Target, large ribosomal subunit protein uL13 from the Patescibacteria group: MIKRKKITIDASGQVVGRLASKVAMILMGKNRPDYRPHIDTGDKVEILNIKDIRFTGKKMETKEYRHHSMHPGGLKIKVAKDIMKINPEEILLHAVARMIPKNNTRPRRLLRISFKK

Starting antibody Fv, numbered sequentially along VH and along VL: VH: QVQLVQSGAEVKETGESLNISCKVSGNSSSPIVVSWVRQMPGNGLEWMGRILIFDSETNYRPSFQGHVTISADKSTSTAYLQWRSLKASDTAMYYCAREENEDDEETGQTYIALIWGQGTMVTVSS VL: EIVMTQSPLTLPVTPGAPASISCRSSQSLVEFTVDVDLDWYLQKPGQSPQLLIYLVSNRDSGVPDRFSGSGSGTDFTLKISRVEAEDVGVYYCMQSLDDIDFGQGTRLEIK

Backbone model:
């Protein structure tokens, strides 16, 4: 029986896009010999030190994150530096989410990300 | 400890709209995925669908697609189950459940467990 | 959608006697993976369901060792070696490979 493993990654000093690509590959199970496109064989990923994740260039001050809410006004826009102050986990989650195919397995794959101090 | 608190019981008439809620609170470092489960009087559990609160991506059981709307408010960590026009057959207990990724520390296995809300009884009279 | 079929649907048991509940899936739960997401839940009267067994055979924390799970492929079994009064309720098997599917439930009763 092939069981899901937990892979721990230290985010300290890692650039958002590179880390997200590594996490997405693990979540999709593409590094596993039993990989199948229609089967969720991806591993669990535990992220350490998310607050120390890095952006390249000026992205900390300029990168925007858009989100729709149920409230009037709907669309929310936040800059990366503001998100980093309150919920840095969202930065990595947002990057990984864009790299996972949008099918019925996506919520379950993203569920396997956890963050530890 | 993760907690799910659902809105209170509802007594409605056919044709009315309804929105019931499920607020997720407590310490968890994983994304929030909430499922809705129906239990009609005297019957078993039926999974209705799920939502990833982070971006509101939903999956529905086909038999519920178009009959209910599952939505979420990320800012309050709240999932919703909504009807535009209730039917008498919608009378049921409705549970929300968080899909939680757990570790068995003795074996090293990871697994998905459901953490359940207390239920919301919905009664629809004709 | 995977249809999960439980038997029996009602199970009257003398206190102290063993009980056995069967769950059959309409499709193999192991065809392309060995990680079998087949779980057992107990719903006691007036309560939300609670986890008993995960991944076919692993007891959740605090579940007495008189509960055991087994099976593979399409056939799964929950056994209670000695039924106690506190075991009364409805037992559900559940698969969660992708969507979630519950069995119909087995009502365990003390006779």
């Amino acid at each position: 029986m092939i069981k899901r493993k937990k892979i721990t990654i230290d985010a300290s000093g890692q650039v958002v896009g590179r880390l997200a690509s590594k996490v997405a590959m693990i979540l999709m199970g593409k590094n596993r010999p039993d990989y199948r496109p229609h089967i969720d064989t991806g591993d669990k990923v535990e992220i350490l030190n998310i607050k120390d994740i890095r952006f390249t260039g000026k992205k900390m001050e300029t990168k925007e994150y858009r989100h729709h809410s149920m409230h009037p006004g709907g669309l929310k826009i936040k800059v990366a530096k503001d998100i980093m102050k309150i919920n840095p986990e969202e930065i990595l989650l947002h990057a990984v989410a864009r790299m996972i195919p949008k099918n019925n397995t996506r919520p379950r794959r993203l569920l396997r990300i956890s963050f530890k101090k | 400890q993760v907690q799910l608190v659902q809105s209170g019981a509802e007594v409605k008439e056919t044709g009315e709209s309804l929105n019931i809620s499920c607020k997720v609170s407590g310490n968890s470092s994983s994304p929030i995925v909430v499922s809705w489960v129906r239990q009609m009087p005297g019957n078993g559990l039926e999974w209705m669908g799920r939502i990833l609160i982070f971006d509101s991506e939903t999956n529905y059981r086909p038999s519920f697609q178009g009959h209910v709307t599952i939505s979420a408010d990320k800012s309050t960590s709240t999932a919703y189950l909504q009807w535009r026009s209730l039917k008498a057959s919608d009378t049921a207990m409705y549970y929300c459940a968080r899909e939680e990724n757990e570790d068995d520390e003795e074996t090293g296995q990871t697994y998905i467990a459901l953490i359940w809300g207390q239920g919301t009884m919905v009664t629809v009279s004709s | 959608e995977i249809v999960m079929t439980q038997s029996p649907l009602t199970l009257p048991v003398t206190p102290g006697a063993p009980a056995s509940i069967s769950c059959r899936s309409s499709q193999s739960l192991v065809e392309f993976t060995v990680d079998v997401d087949l779980d057992w839940y107990l719903q006691k009267p007036g309560q939300s369901p609670q986890l008993l067994i995960y991944l076919v055979s692993n007891r959740d924390s605090g579940v007495p060792d008189r509960f055991s799970g087994s099976g593979s492929g399409t056939d799964f079994t929950l056994k209670i070696s000695r039924v106690e009064a506190e075991d009364v309720g409805v037992y559900y098997c559940m698969q969660s490979l992708d969507d979630i599917d519950f069995g119909q439930g087995t009502r365990l009763e003390i006779k």

Every structure and every effect on binding described here is predicted by computation, not measured.

## Candidate 1

VH Asn59 in CDR-H2 hydrogen-bonds to target Asn104. What does N59I do?

Prediction: The modelled interface is about as good as before, so the starting design remains the template. Isoleucine rests against target Asn104 and Pro107, perhaps making up for the lost bond with nonpolar contact.

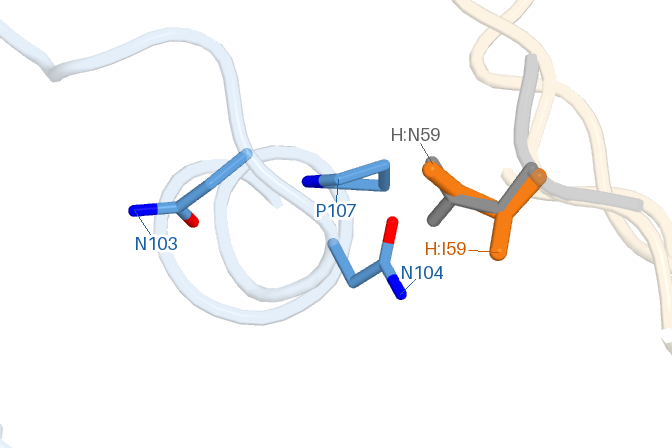
VH N59I near target Asn103, Asn104 and Pro107, with the old side chain gray, the new one orange and the target blue. These views use one predicted model apiece and draw its polar contacts as dashes; the text counts only contacts that most of the models share.

## Candidate 2

VH Ser30 in CDR-H1 hydrogen-bonds to the backbone of target Ile113. How does S30Q fare?

Prediction: This candidate is expected to be a much stronger binder and becomes the template. Glutamine only grazes target Leu111 and Ile113, so the benefit is probably indirect. VH Phe54 now reaches target Leu110, VH Asn101 meets target Leu111, and VH Arg50 no longer crowds the like-charged target Arg108.

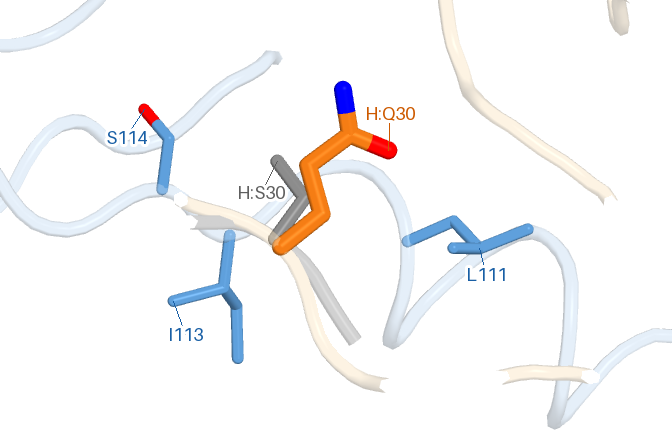
VH S30Q near target Leu111, Ile113 and Ser114.

## Candidate 3

VH Pro31 lies against target Leu93, VH Gly108 brushes target Lys3 and Arg4, and the VL Ser96 backbone bonds to target Arg108. What follows from VH P31D, VH G108K and VL S96A?

Prediction: The swaps are predicted to destabilize the complex severely and are dropped. No reliable binding pose emerges. Aspartate beside a leucine and lysine beside positive residues are both plausible culprits.

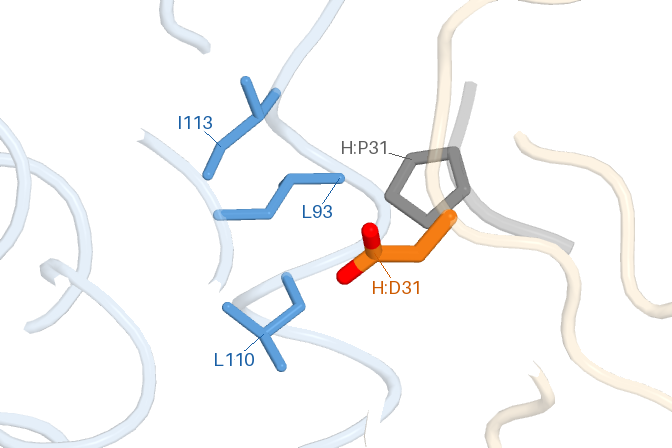
VH P31D, laid onto the template's pose, near target Leu93, Leu110 and Ile113.

## Candidate 4

VL Asp98 in CDR-L3 sits against target Asn104. What happens with D98G?

Prediction: The modelled interface improves, and the template takes the swap. Glycine hardly reaches target Asn104, while VH Phe54 gains a backbone hydrogen bond to target His94. Removing the side chain may let the antibody settle more comfortably.

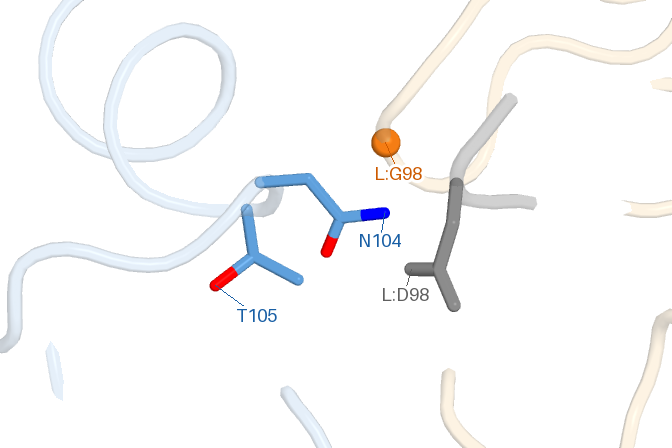
VL D98G near target Asn104 and Thr105.

## Candidate 5

VH Asp55 forms a salt bridge with target Arg106, VH Glu100 has no lasting contact, and VL Thr33 hydrogen-bonds to target Arg4. What do VH D55N, VH E100L and VL T33S do together?

Prediction: Expected binding is essentially unchanged, and the template stays. VH Asn55 gives up the bridge, but VH Glu57 forms one with the same arginine, which may compensate. VL Ser33 retains the hydroxyl and its bond, and VH Leu100 finds no steady partner.

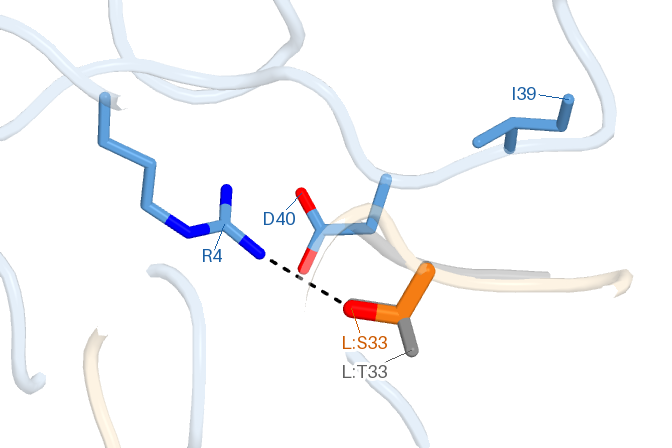
VL T33S near target Arg4, Ile39 and Asp40.

## Candidate 6

VH Phe54 covers target Leu93, His94, Ala97 and Leu110. VL Asp35 pairs with target Arg4, and VL Leu97 skims target Thr105 and Arg108. What is the effect of VH F54T, VL D35N and VL L97M?

Prediction: A far weaker binder is expected, so the swaps are discarded. VH Thr54 reaches only Leu93 of that patch, VL Asn35 trades the salt bridge for contact with target Met1, and VL Met97 stays marginal. Losing the ring, the charge or both probably explains the drop.

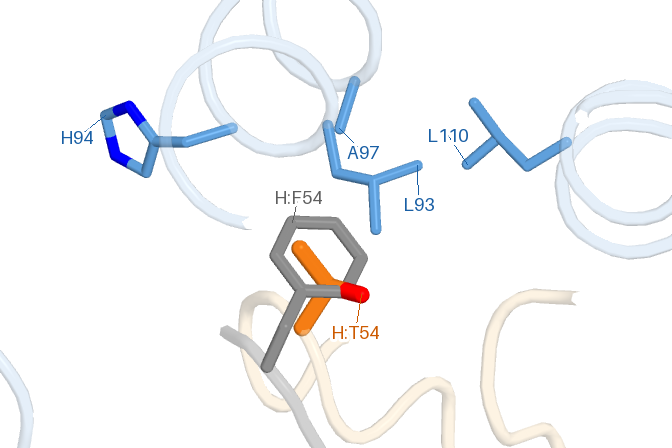
VH F54T near target Leu93, His94, Ala97 and Leu110.

## Candidate 7

VH Asn101 contacts target Leu111, while VL Leu97 and Gly98 lightly touch target Thr105, Arg108 and Asn104. How do VH N101I, VL L97I and VL G98V fare?

Prediction: The modelled interface deteriorates, and the template stands. VH Ile101 adds target Arg112 and VL Val98 presses on target Asn104, but VH framework contacts with target His67 and Met70 disappear. Restoring bulk at VL 98 may shift the fit, though no swap is tested alone.

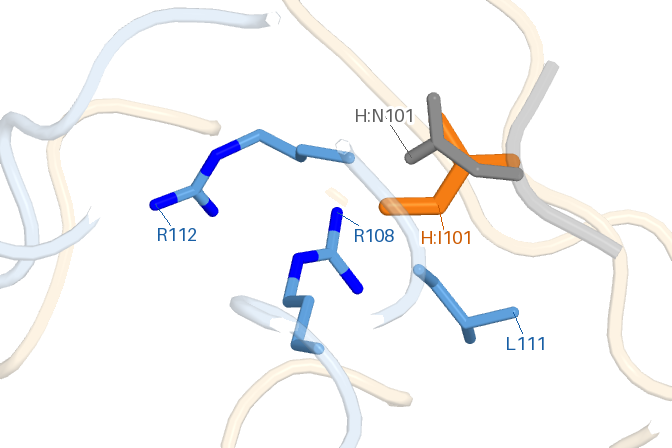
VH N101I near target Arg108, Leu111 and Arg112.

## Candidate 8

VL Thr33 in CDR-L1 hydrogen-bonds to target Arg4. What does T33K bring?

Prediction: Lysine is predicted to destabilize the complex and is not kept. It lies against target Ile2 and bonds to it backbone to backbone, but the Arg4 bond is gone, as is the backbone bond between VL Phe32 and target Asp40. A long, positive side chain probably suits this basic segment less than a small hydroxyl does.

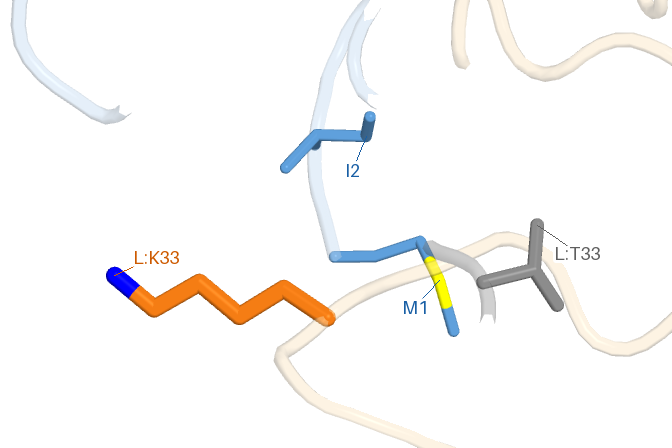
VL T33K near target Met1 and Ile2, with the old binder laid onto the new pose.

## Candidate 9

VH Ser56 has no stable contact, VH Thr110 touches target Lys44 and bonds through its backbone to target Arg108, and VL Ser96 also hydrogen-bonds to that arginine. What comes of VH S56R, VH T110Y and VL S96I?

Prediction: This candidate is expected to be a weaker binder and is set aside. VH Arg56 just reaches target His67 and His68. VH Tyr110 meets target Arg4 and Lys44 but loses its Arg108 bond, and VL Ile96 keeps only the backbone bond. A looser hold on Arg108 may be responsible.

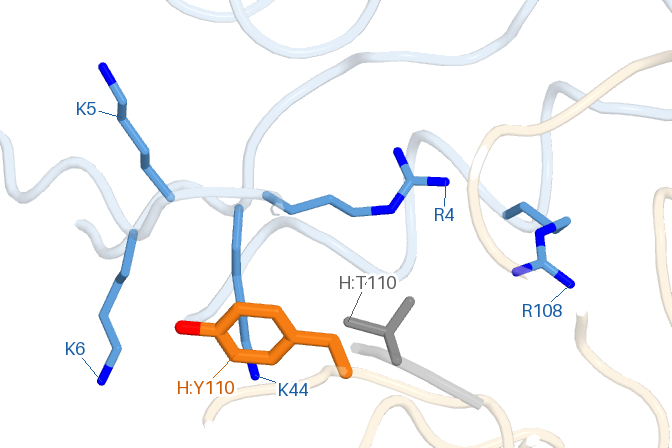
VH T110Y near target Arg4, Lys5, Lys6, Lys44 and Arg108.

## Candidate 10

VH Thr110 in CDR-H3 contacts target Lys44 and Arg108. What about T110S alone?

Prediction: The modelled interface holds steady, and the template keeps threonine. Serine loses the Lys44 contact but preserves the backbone bond to Arg108, suggesting that the methyl group contributes little.

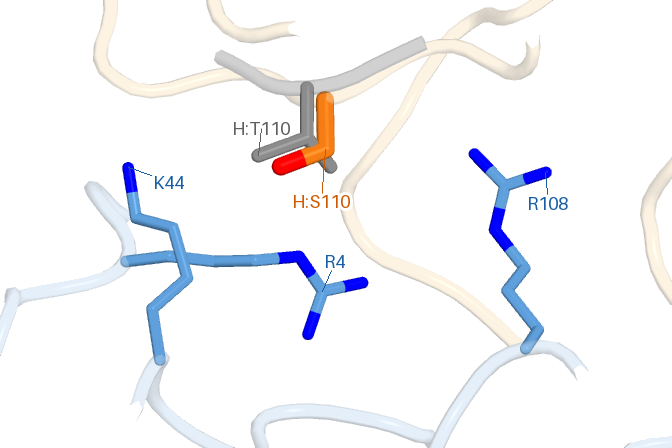
VH T110S near target Arg4, Lys44 and Arg108.

## Candidate 11

VH Asp55 pairs with target Arg106, VL Val34 nestles against target Ile2, Arg4 and Thr41, and VL Leu97 skims target Thr105 and Arg108. What results from VH D55N, VL V34P and VL L97S?

Prediction: The swaps are predicted to stabilize the complex, and all three enter the template. VL Pro34 contacts target Ile2 and Ile39 and makes a backbone bond with target Met1. VH Gly108 gains a backbone bond with target Arg4, VH Glu57 again takes over the Arg106 bridge, and VL Ser97 makes little contact. Proline may stiffen CDR-L1 against the target's N-terminus, but its share cannot be isolated.

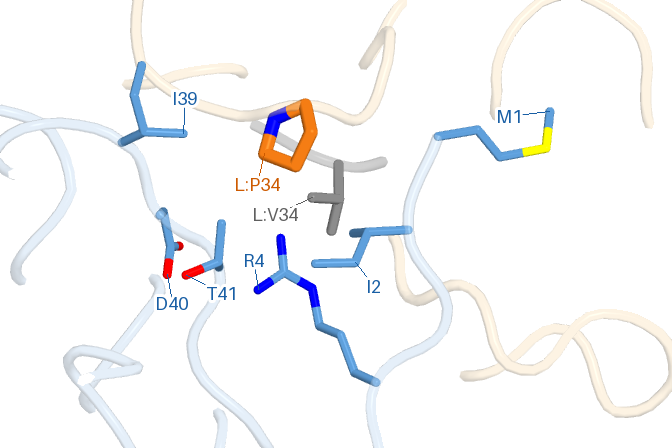
VL V34P near target Met1, Ile2, Arg4, Ile39, Asp40 and Thr41.

## Candidate 12

VH Thr107 in CDR-H3 grazes target Lys3. How does T107D fare?

Prediction: A weaker binder is expected, so threonine stays. Aspartate forms no salt bridge with the lysine, and the bonds from VL Pro34 and Asp35 to target Met1 and Ile2 are lost. The swap may disturb the neighbouring loops.

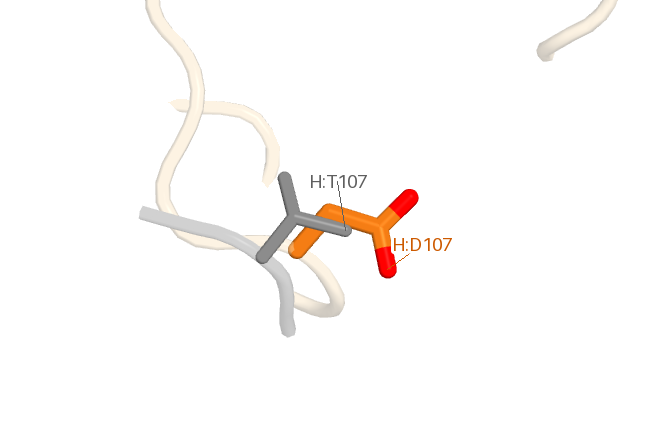
VH T107D, with no target residue close enough to be drawn.

## Candidate 13

VH Asp103 in CDR-H3 forms a salt bridge with target Lys44. What does D103H do?

Prediction: The complex is predicted to be about equally stable, and the template is unchanged. Histidine lies against target Arg4 and Lys44. A new hydrogen bond from VH Asn101 to Lys44 and a bridge from VH Glu105 to target Lys6 may offset the lost charge pair.

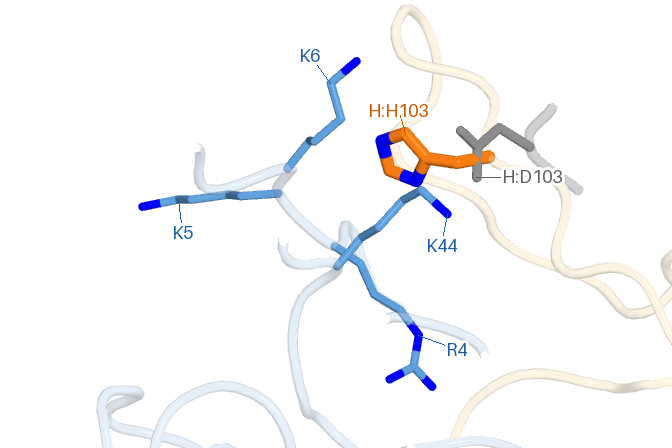
VH D103H near target Arg4, Lys5, Lys6 and Lys44.

## Candidate 14

VH Gly108 shares a backbone bond with target Arg4, while VL Val30 and Ser97 brush target Ile39 and Arg108, respectively. What follows from VH G108D, VL V30W and VL S97Q?

Prediction: The modelled interface deteriorates sharply, and none is kept. VH Asp108 loses the Arg4 bond, as do VH Thr110 and VL Thr33. VL Trp30 finds no steady partner, and VL Gln97 remains peripheral. Glycine may permit a backbone shape that this site needs, though the other swaps could contribute.

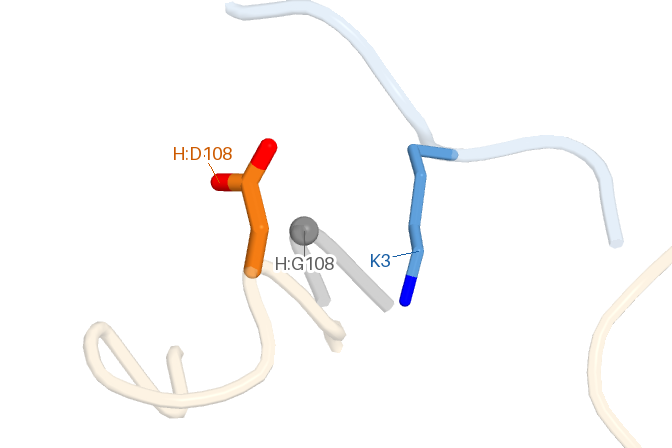
VH G108D near target Lys3.

## Candidate 15

VH Thr107 has only faint contact with target Lys3. What happens with T107W?

Prediction: Tryptophan is predicted to destabilize the complex and is dropped. It too only grazes the lysine, and the contacts do not explain the loss. Since aspartate also fares worse, threonine may help shape the loop.

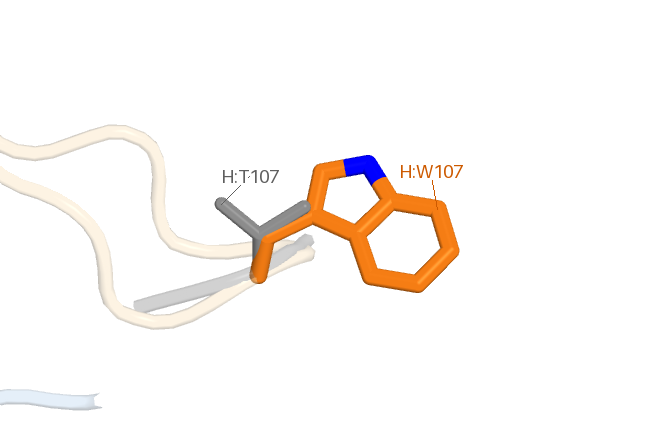
VH T107W, with no target residue close enough to be drawn.

## Candidate 16

VH Phe54 in CDR-H2 rests on target Leu93, His94 and Ala97. What is the effect of F54Y?

Prediction: This candidate is expected to be a weaker binder, so phenylalanine stays. Tyrosine retains only Leu93, as threonine did. Its hydroxyl probably keeps the ring from seating on this largely nonpolar helix face.

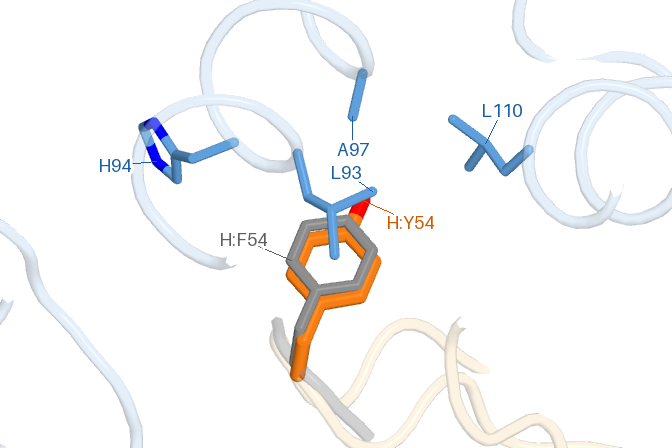
VH F54Y near target Leu93, His94, Ala97 and Leu110.

## What the target wants

The best design is candidate 11, which carries VH S30Q and D55N with VL V34P, L97S and D98G. It is expected to be a much stronger binder than the start, and its modelled interface is confident.

Final sequences: VH: QVQLVQSGAEVKETGESLNISCKVSGNSSQPIVVSWVRQMPGNGLEWMGRILIFNSETNYRPSFQGHVTISADKSTSTAYLQWRSLKASDTAMYYCAREENEDDEETGQTYIALIWGQGTMVTVSS VL: EIVMTQSPLTLPVTPGAPASISCRSSQSLVEFTPDVDLDWYLQKPGQSPQLLIYLVSNRDSGVPDRFSGSGSGTDFTLKISRVEAEDVGVYYCMQSSGDIDFGQGTRLEIK

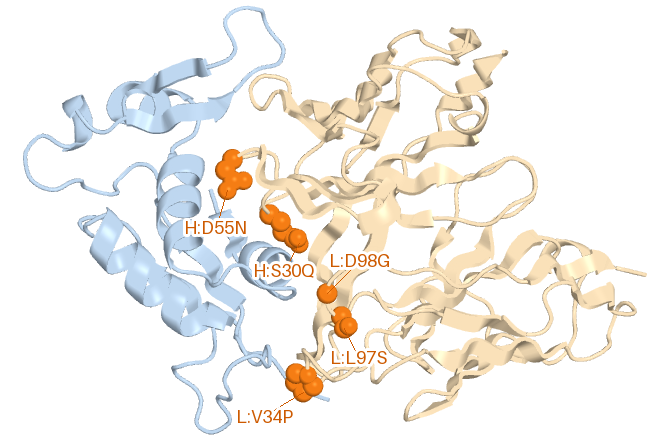
The final complex, with the target pale blue, the binder pale orange and side chains that differ from the start as orange spheres.

On the target's helices, the predictions favor nonpolar cover: VH Phe54 on Leu93, His94 and Ala97, VH Pro31 on Leu93, VH Val33 on Leu111 and VH Leu52 on Pro107. Glutamine at VH 30 and glycine at VL 98 are each favored individually, apparently through the overall fit.

The target's basic residues take acidic partners in the final model: VH Glu57 for Arg106, VL Asp37 for Arg108, VL Asp35 for Arg4 and the replaceable VH Asp103 for Lys44. Along the target's N-terminus, the predictions favor backbone bonds from VL Pro34 and VH Gly108, with small hydroxyl side chains at VL 33 and VH 110.

They argue against tyrosine at VH 54, lysine at VL 33, and aspartate or tryptophan at VH 107. Charged residues at VH 31 or VH 108 are also suspect, though these appear only in combination with other swaps.